Mutating a nanobody against a four-helix bundle protein

The starting design was a nanobody (VHH) that lay across the helices of a four-helix bundle protein from Acidobacteriaceae, using all three CDR loops and part of its framework. All structures and outcomes here were computed, so the rankings reflect predictions and not measured affinities.

Target sequence: MTRASFRESIAWQRAMELSQVVYQLTRSFPKEELFGLSSQLRRSAVSVASNIAGGQGRITTGEFLQFLGIARGSALEVETQLEVALREGYGPPDMILRAEALAEEVVRILNASIATTRERRKRQRSASAT

Starting nanobody: QVQLQESGGGLVQPGGSLRLSCAASGRIQNIFASSWFRQAPGKEREFVAVARLSRGGTFYADSVQGRFTVSRDDAKNTVYLQMNSLKPEDTAVYYCAILLDELTLDDNDYWGQGTQVTVSS

Residues were numbered sequentially along each chain, not by an antibody scheme. The binder's Phe32, Val50, Leu99 and Leu103 covered a patch around target Leu97 and Ala101, while framework Phe37 and Phe47 rested on target Asp94 and Pro93. Arginines in CDR2 paired with target glutamates, and aspartates in CDR3 with target arginines. Each trial mutated the template, meaning the best design so far.

Trial 1. The mutation p.Phe32Leu replaced a CDR1 ring that lay against target Glu100, Ala101 and Glu104. The variant ranked far lower than the template. It could not be placed reliably on the target, suggesting that a smaller hydrophobic side chain was no substitute for the broad aromatic face.

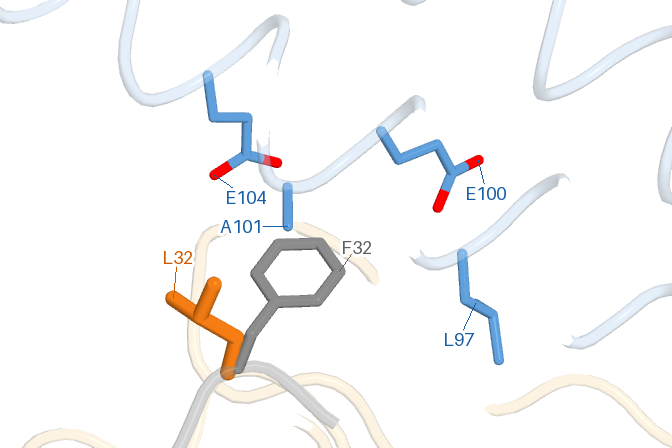
The p.Phe32Leu variant is overlaid on the template's pose, with the old side chain gray, the new one orange and target Leu97, Glu100, Ala101 and Glu104 blue. Here and below, any dashes link polar atoms that lie close in one sampled model; the text follows the consensus of the predictions, so the two can differ.

Trial 2. In CDR1, p.Ser35Gly removed a side chain that only grazed target Leu97. This was predicted to be very harmful, and no dependable pose emerged. So slight a contact did not explain the result, although glycine may have loosened the nanobody's local structure.

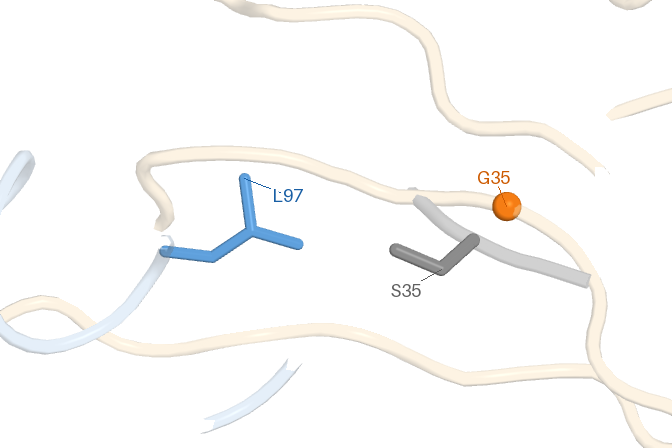
The p.Ser35Gly variant is overlaid on the template's pose beside target Leu97.

Trial 3. The mutations p.Phe32Tyr, p.Arg52Ile and p.Asp109Gly came together. Phe32 lay on the patch around target Ala101, Arg52 formed salt bridges with target Glu83 and Glu100 and touched Leu97, and Asp109 paired with target Arg98 near the like-charged Asp94. The combination underperformed badly in silico, leaving the binding mode uncertain. Losing the charge pairs was a plausible cause, but no mutation could be blamed individually.

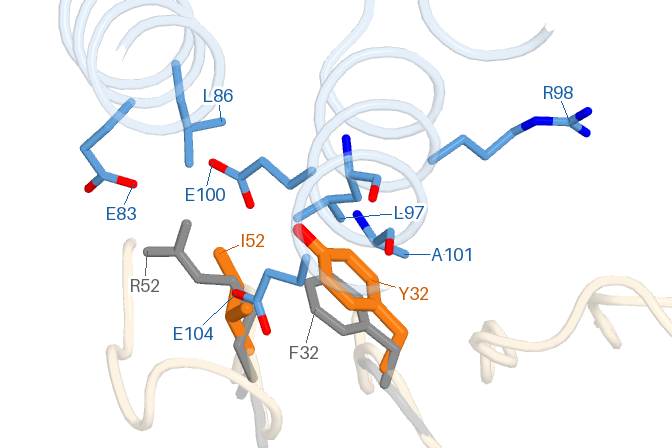
The mutations p.Phe32Tyr and p.Arg52Ile are superimposed on the template's pose near target Glu83, Leu97, Glu100 and Glu104.

Trial 4. In CDR2, p.Arg55Asn replaced an arginine that paired with target Glu79 and leaned on Glu104, while in CDR3 p.Thr104Tyr enlarged a residue that brushed target Glu17. The pair was expected to reduce affinity sharply. No trustworthy placement was found, perhaps because of the missing charge, the added bulk or both.

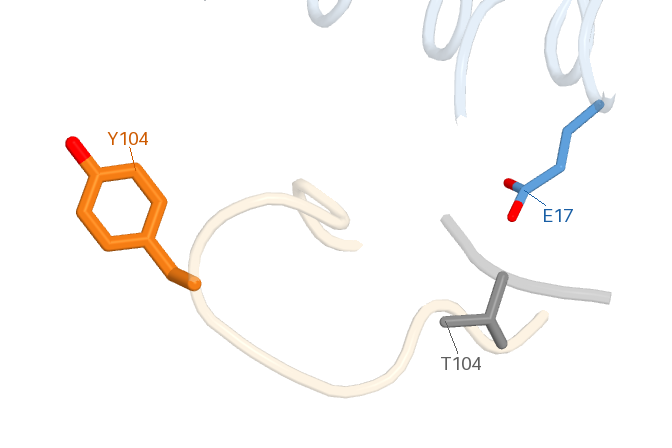
The mutation p.Thr104Tyr is overlaid on the template's pose near target Glu17.

Trial 5. This trial combined p.Arg52Trp, p.Leu103Ala and p.Leu105Tyr. Arg52 bridged target Glu83 and Glu100, Leu103 covered target Ala101 and Leu102, and Leu105 skimmed target Glu17 and Gln20. The design ranked far lower and had no convincing pose. As in trial 3, an uncharged residue at binder position 52 may have suited the glutamates poorly, though the accompanying mutations clouded that reading.

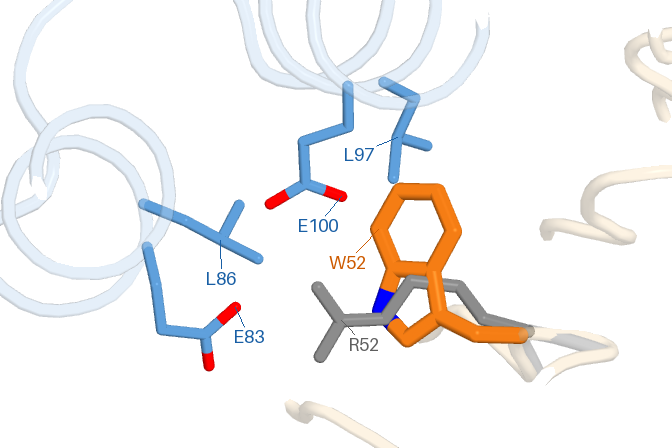
The mutation p.Arg52Trp is superimposed on the template's pose among target Glu83, Leu86, Leu97 and Glu100.

Trial 6. The mutation p.Phe59Glu put an acid in place of a CDR2 ring resting on target Leu86 and Arg87. It was expected to hurt greatly, and the starting design remained the template. The modelled placement was unreliable. Although glutamate can pair with arginine, this site probably needed a broad nonpolar cover for the leucine and the arginine's hydrocarbon stem.

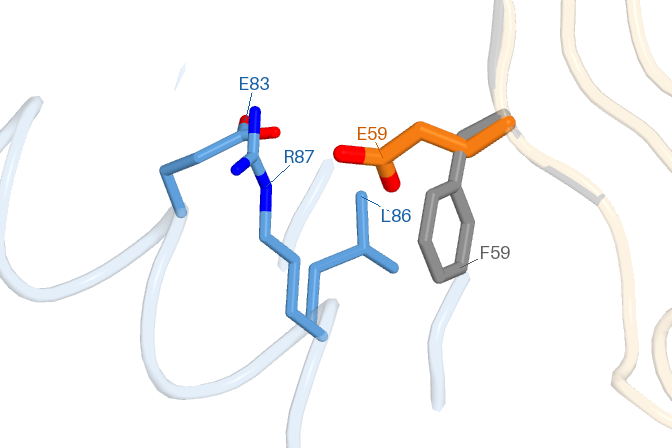
The p.Phe59Glu variant is overlaid on the template's pose beside target Glu83, Leu86 and Arg87.

Trial 7. CDR3 received p.Asp101Tyr, p.Leu105Arg and p.Asp106Gly. Asp101 formed a salt bridge with target Arg108, Leu105 skimmed target Glu17 and Gln20, and Asp106 had no lasting contact. The variant far outperformed the template in silico and replaced it. Tyr101 lay against target Ala101, Glu104 and Arg108, hydrogen bonding to the last two, and binder Phe32 now reached target Leu97. Arg105 only brushed target Glu17, and Gly106 had no stable partner. Tyrosine's mix of packing and hydrogen bonding offered a likely explanation, but the trial did not isolate it.

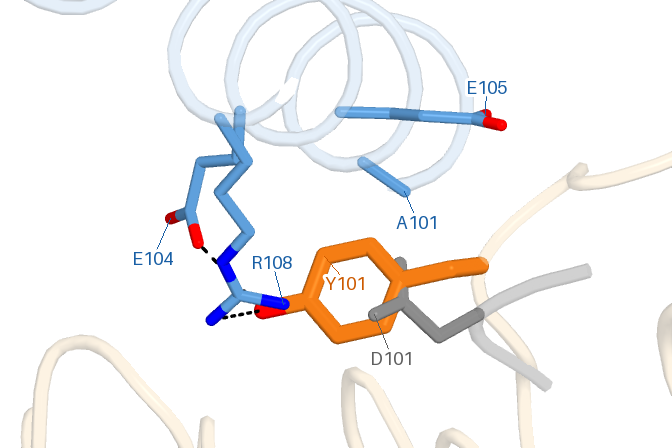
The mutation p.Asp101Tyr appears with target Ala101, Glu104, Glu105 and Arg108.

Trial 8. With p.Phe59Leu, the ring over target Leu86 and Arg87 became an aliphatic side chain. The change was predicted to be strongly harmful. Leucine touched the same residues, while binder Arg45 gained a salt bridge to target Asp94 and binder Arg52 lost contact with target Leu97. Together with trial 6, this suggested that the ring's size and flat shape mattered beyond hydrophobicity.

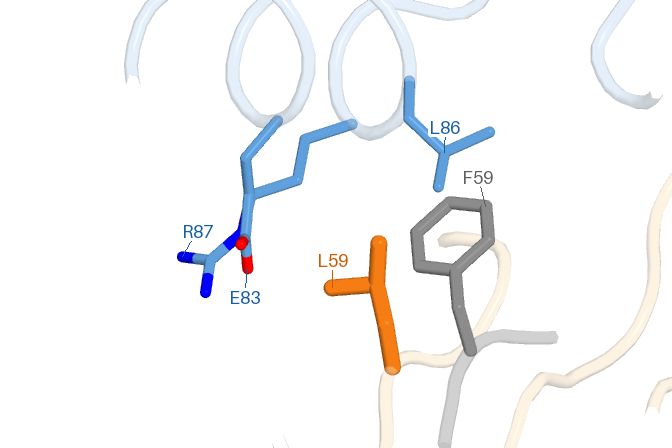
The mutation p.Phe59Leu appears beside target Glu83, Leu86 and Arg87.

Trial 9. The mutations p.Leu100Arg and p.Asp109Trp altered a CDR3 leucine that grazed target Ala101 and an aspartate paired with target Arg98. This design ranked higher and became the template. Arg100 remained a marginal contact, whereas Trp109 settled against target Asp94 and Leu97 and hydrogen bonded to the Asp94 backbone. Added packing and the removal of an acid near Asp94 may have outweighed the lost salt bridge, although Arg100 could also have contributed.

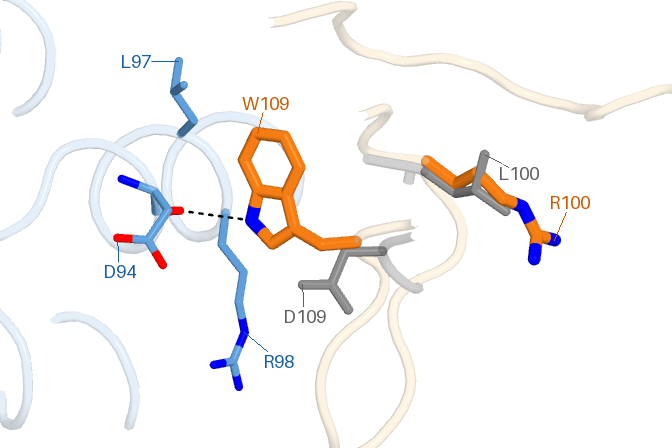
The mutations p.Asp109Trp and p.Leu100Arg appear with target Asp94, Leu97 and Arg98.

Trial 10. The mutation p.Tyr101Asn shortened a side chain that hydrogen bonded to target Glu104 and Arg108 and lay along the latter. It was expected to reduce affinity. Asn101 touched only target Ala101, and binder Arg52 and Arg55 lost their packing against target Leu97 and Glu104, respectively. Asparagine apparently lacked tyrosine's reach and surface.

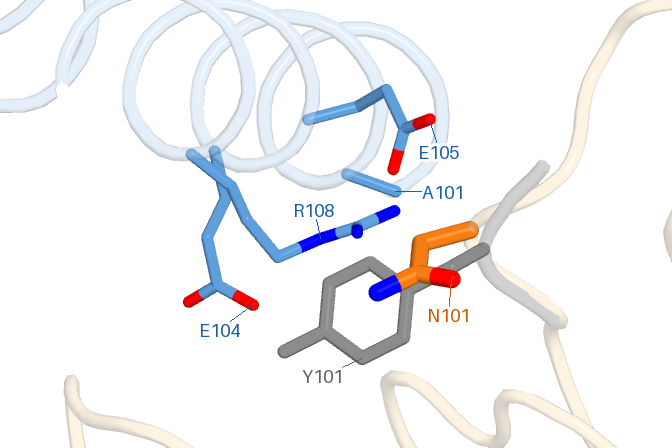
The mutation p.Tyr101Asn is shown among target Ala101, Glu104, Glu105 and Arg108.

Trial 11. This trial joined p.Phe32Gln, p.Phe59Ile and p.Arg105Leu. Phe32 covered target Leu97, Glu100, Ala101 and Glu104, Phe59 covered target Leu86 and Arg87, and Arg105 had no persistent partner. The variant ranked far lower and could not be positioned with confidence. Losing both rings was a likely cause, given the earlier single mutations at those positions.

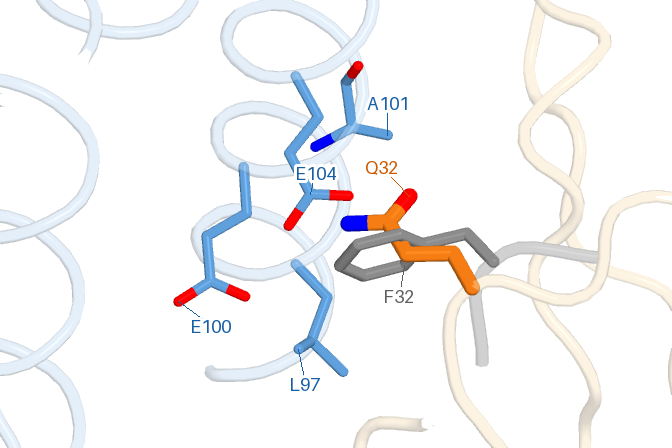
The mutation p.Phe32Gln is overlaid on the template's pose near target Leu97, Glu100, Ala101 and Glu104.

Trial 12. In CDR2, p.Val50Arg replaced a valine touching target Leu97, while in CDR3 p.Glu102Tyr changed a residue whose backbone hydrogen bonded to target Glu105. Together they underperformed by a wide margin in silico. Both contacts survived, Arg50 added a salt bridge to target Glu100, and Tyr102 rested on Glu105. However, binder Arg52 traded target Glu83 for Glu104, and binder Arg55 stopped packing against Glu104. Another arginine may have disturbed the existing charge network, though it was not tested alone.

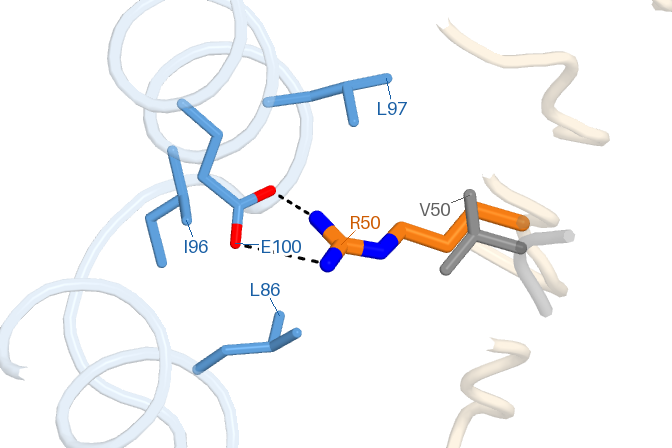
The mutation p.Val50Arg appears with target Leu86, Ile96, Leu97 and Glu100.

Trial 13. The mutation p.Arg105Asp reversed the charge of a CDR3 residue with no lasting target contact. It was predicted to be harmless, ranking about level with the template, which was kept. Asp105 also found no partner, while binder Tyr101 gained packing against target Glu104 and binder Arg52 lost it against target Leu97. The charge here seemed to matter little.

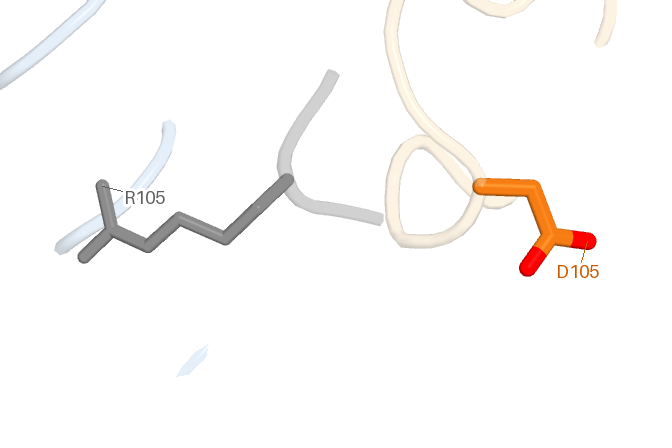
The mutation p.Arg105Asp is shown with the template overlaid on the new pose and no target residue near enough to draw.

Trial 14. With p.Asp107Pro, proline replaced a CDR3 aspartate that had initially paired with target Arg98 but no longer held a stable contact. The mutation was expected to enhance affinity and was carried forward. Pro107 nestled against target Ala101 and Leu102, and its backbone hydrogen bonded to Arg98. Binder Leu99 and Tyr101 gained packing against target Arg98 and Glu105, respectively, and the Arg105 backbone bonded to target Arg14, although Arg52 lost contact with target Leu97. Proline probably supplied nonpolar surface while steadying the loop.

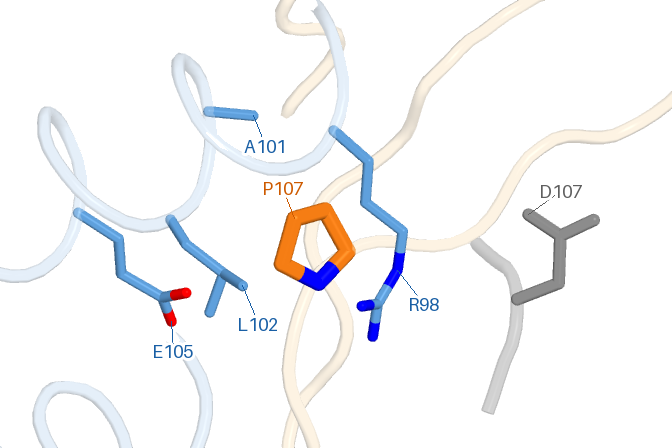
The mutation p.Asp107Pro appears near target Arg98, Ala101, Leu102 and Glu105, with the template overlaid on the new pose.

Trial 15. The mutations p.Leu53Val and p.Thr104Tyr changed a CDR2 residue without a regular contact and a CDR3 residue that brushed target Arg14. The ranking was essentially unchanged, and the template stayed. Val53 found no partner and Tyr104 only grazed Arg14, while binder Ser54 lost its hydrogen bond to target Glu104. Tolerance of Tyr104 here cast suspicion on p.Arg55Asn in trial 4, although the templates differed.

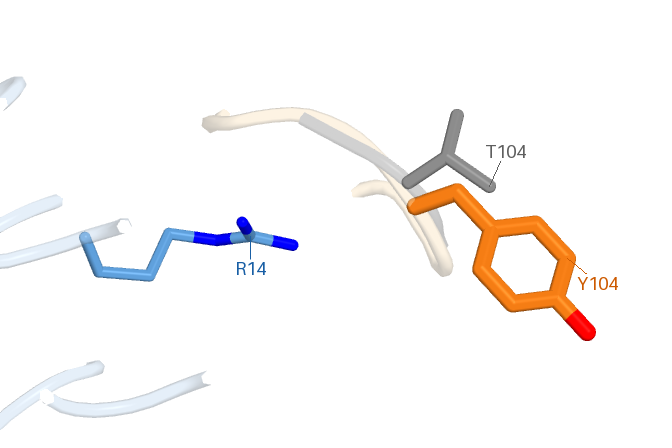
The mutation p.Thr104Tyr is shown beside target Arg14.

The best design came from trial 14 and carried p.Leu100Arg, p.Asp101Tyr, p.Leu105Arg, p.Asp106Gly, p.Asp107Pro and p.Asp109Trp, all in CDR3. It ranked far higher than the start, with a confidently predicted interface.

Final nanobody: QVQLQESGGGLVQPGGSLRLSCAASGRIQNIFASSWFRQAPGKEREFVAVARLSRGGTFYADSVQGRFTVSRDDAKNTVYLQMNSLKPEDTAVYYCAILRYELTRGPNWYWGQGTQVTVSS

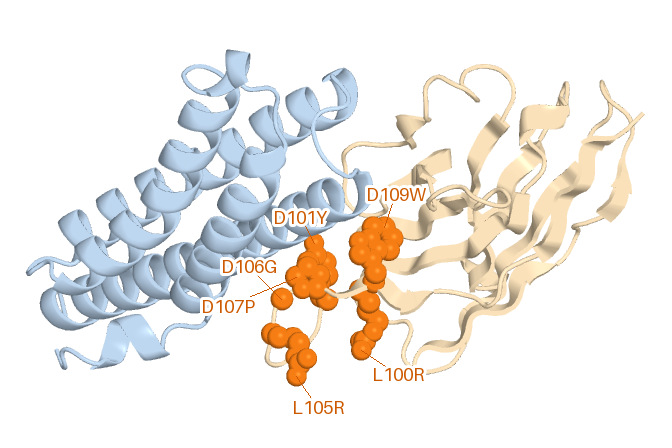
The whole final complex is shown with the target pale blue, the binder pale orange and side chains that differ from the start as orange spheres.

Against this target, the predictions favored phenylalanine at binder positions 32 and 59, covering the surfaces around target Ala101 and Leu86. Less directly, they supported a compact Val50 on target Leu97, with Arg52 and Arg55 facing target Glu83, Glu100 and Glu79. In CDR3 they favored designs with rings in place of aspartates: Tyr101 along target Arg108, Pro107 on target Ala101 and Leu102, and Trp109 on target Asp94 and Leu97. Binder positions 53, 104 and 105 appeared more tolerant. The predictions argued against shrinking the aromatics at 32, 59 and 101 or placing glycine at 35, and, more tentatively, against removing or crowding the CDR2 arginines.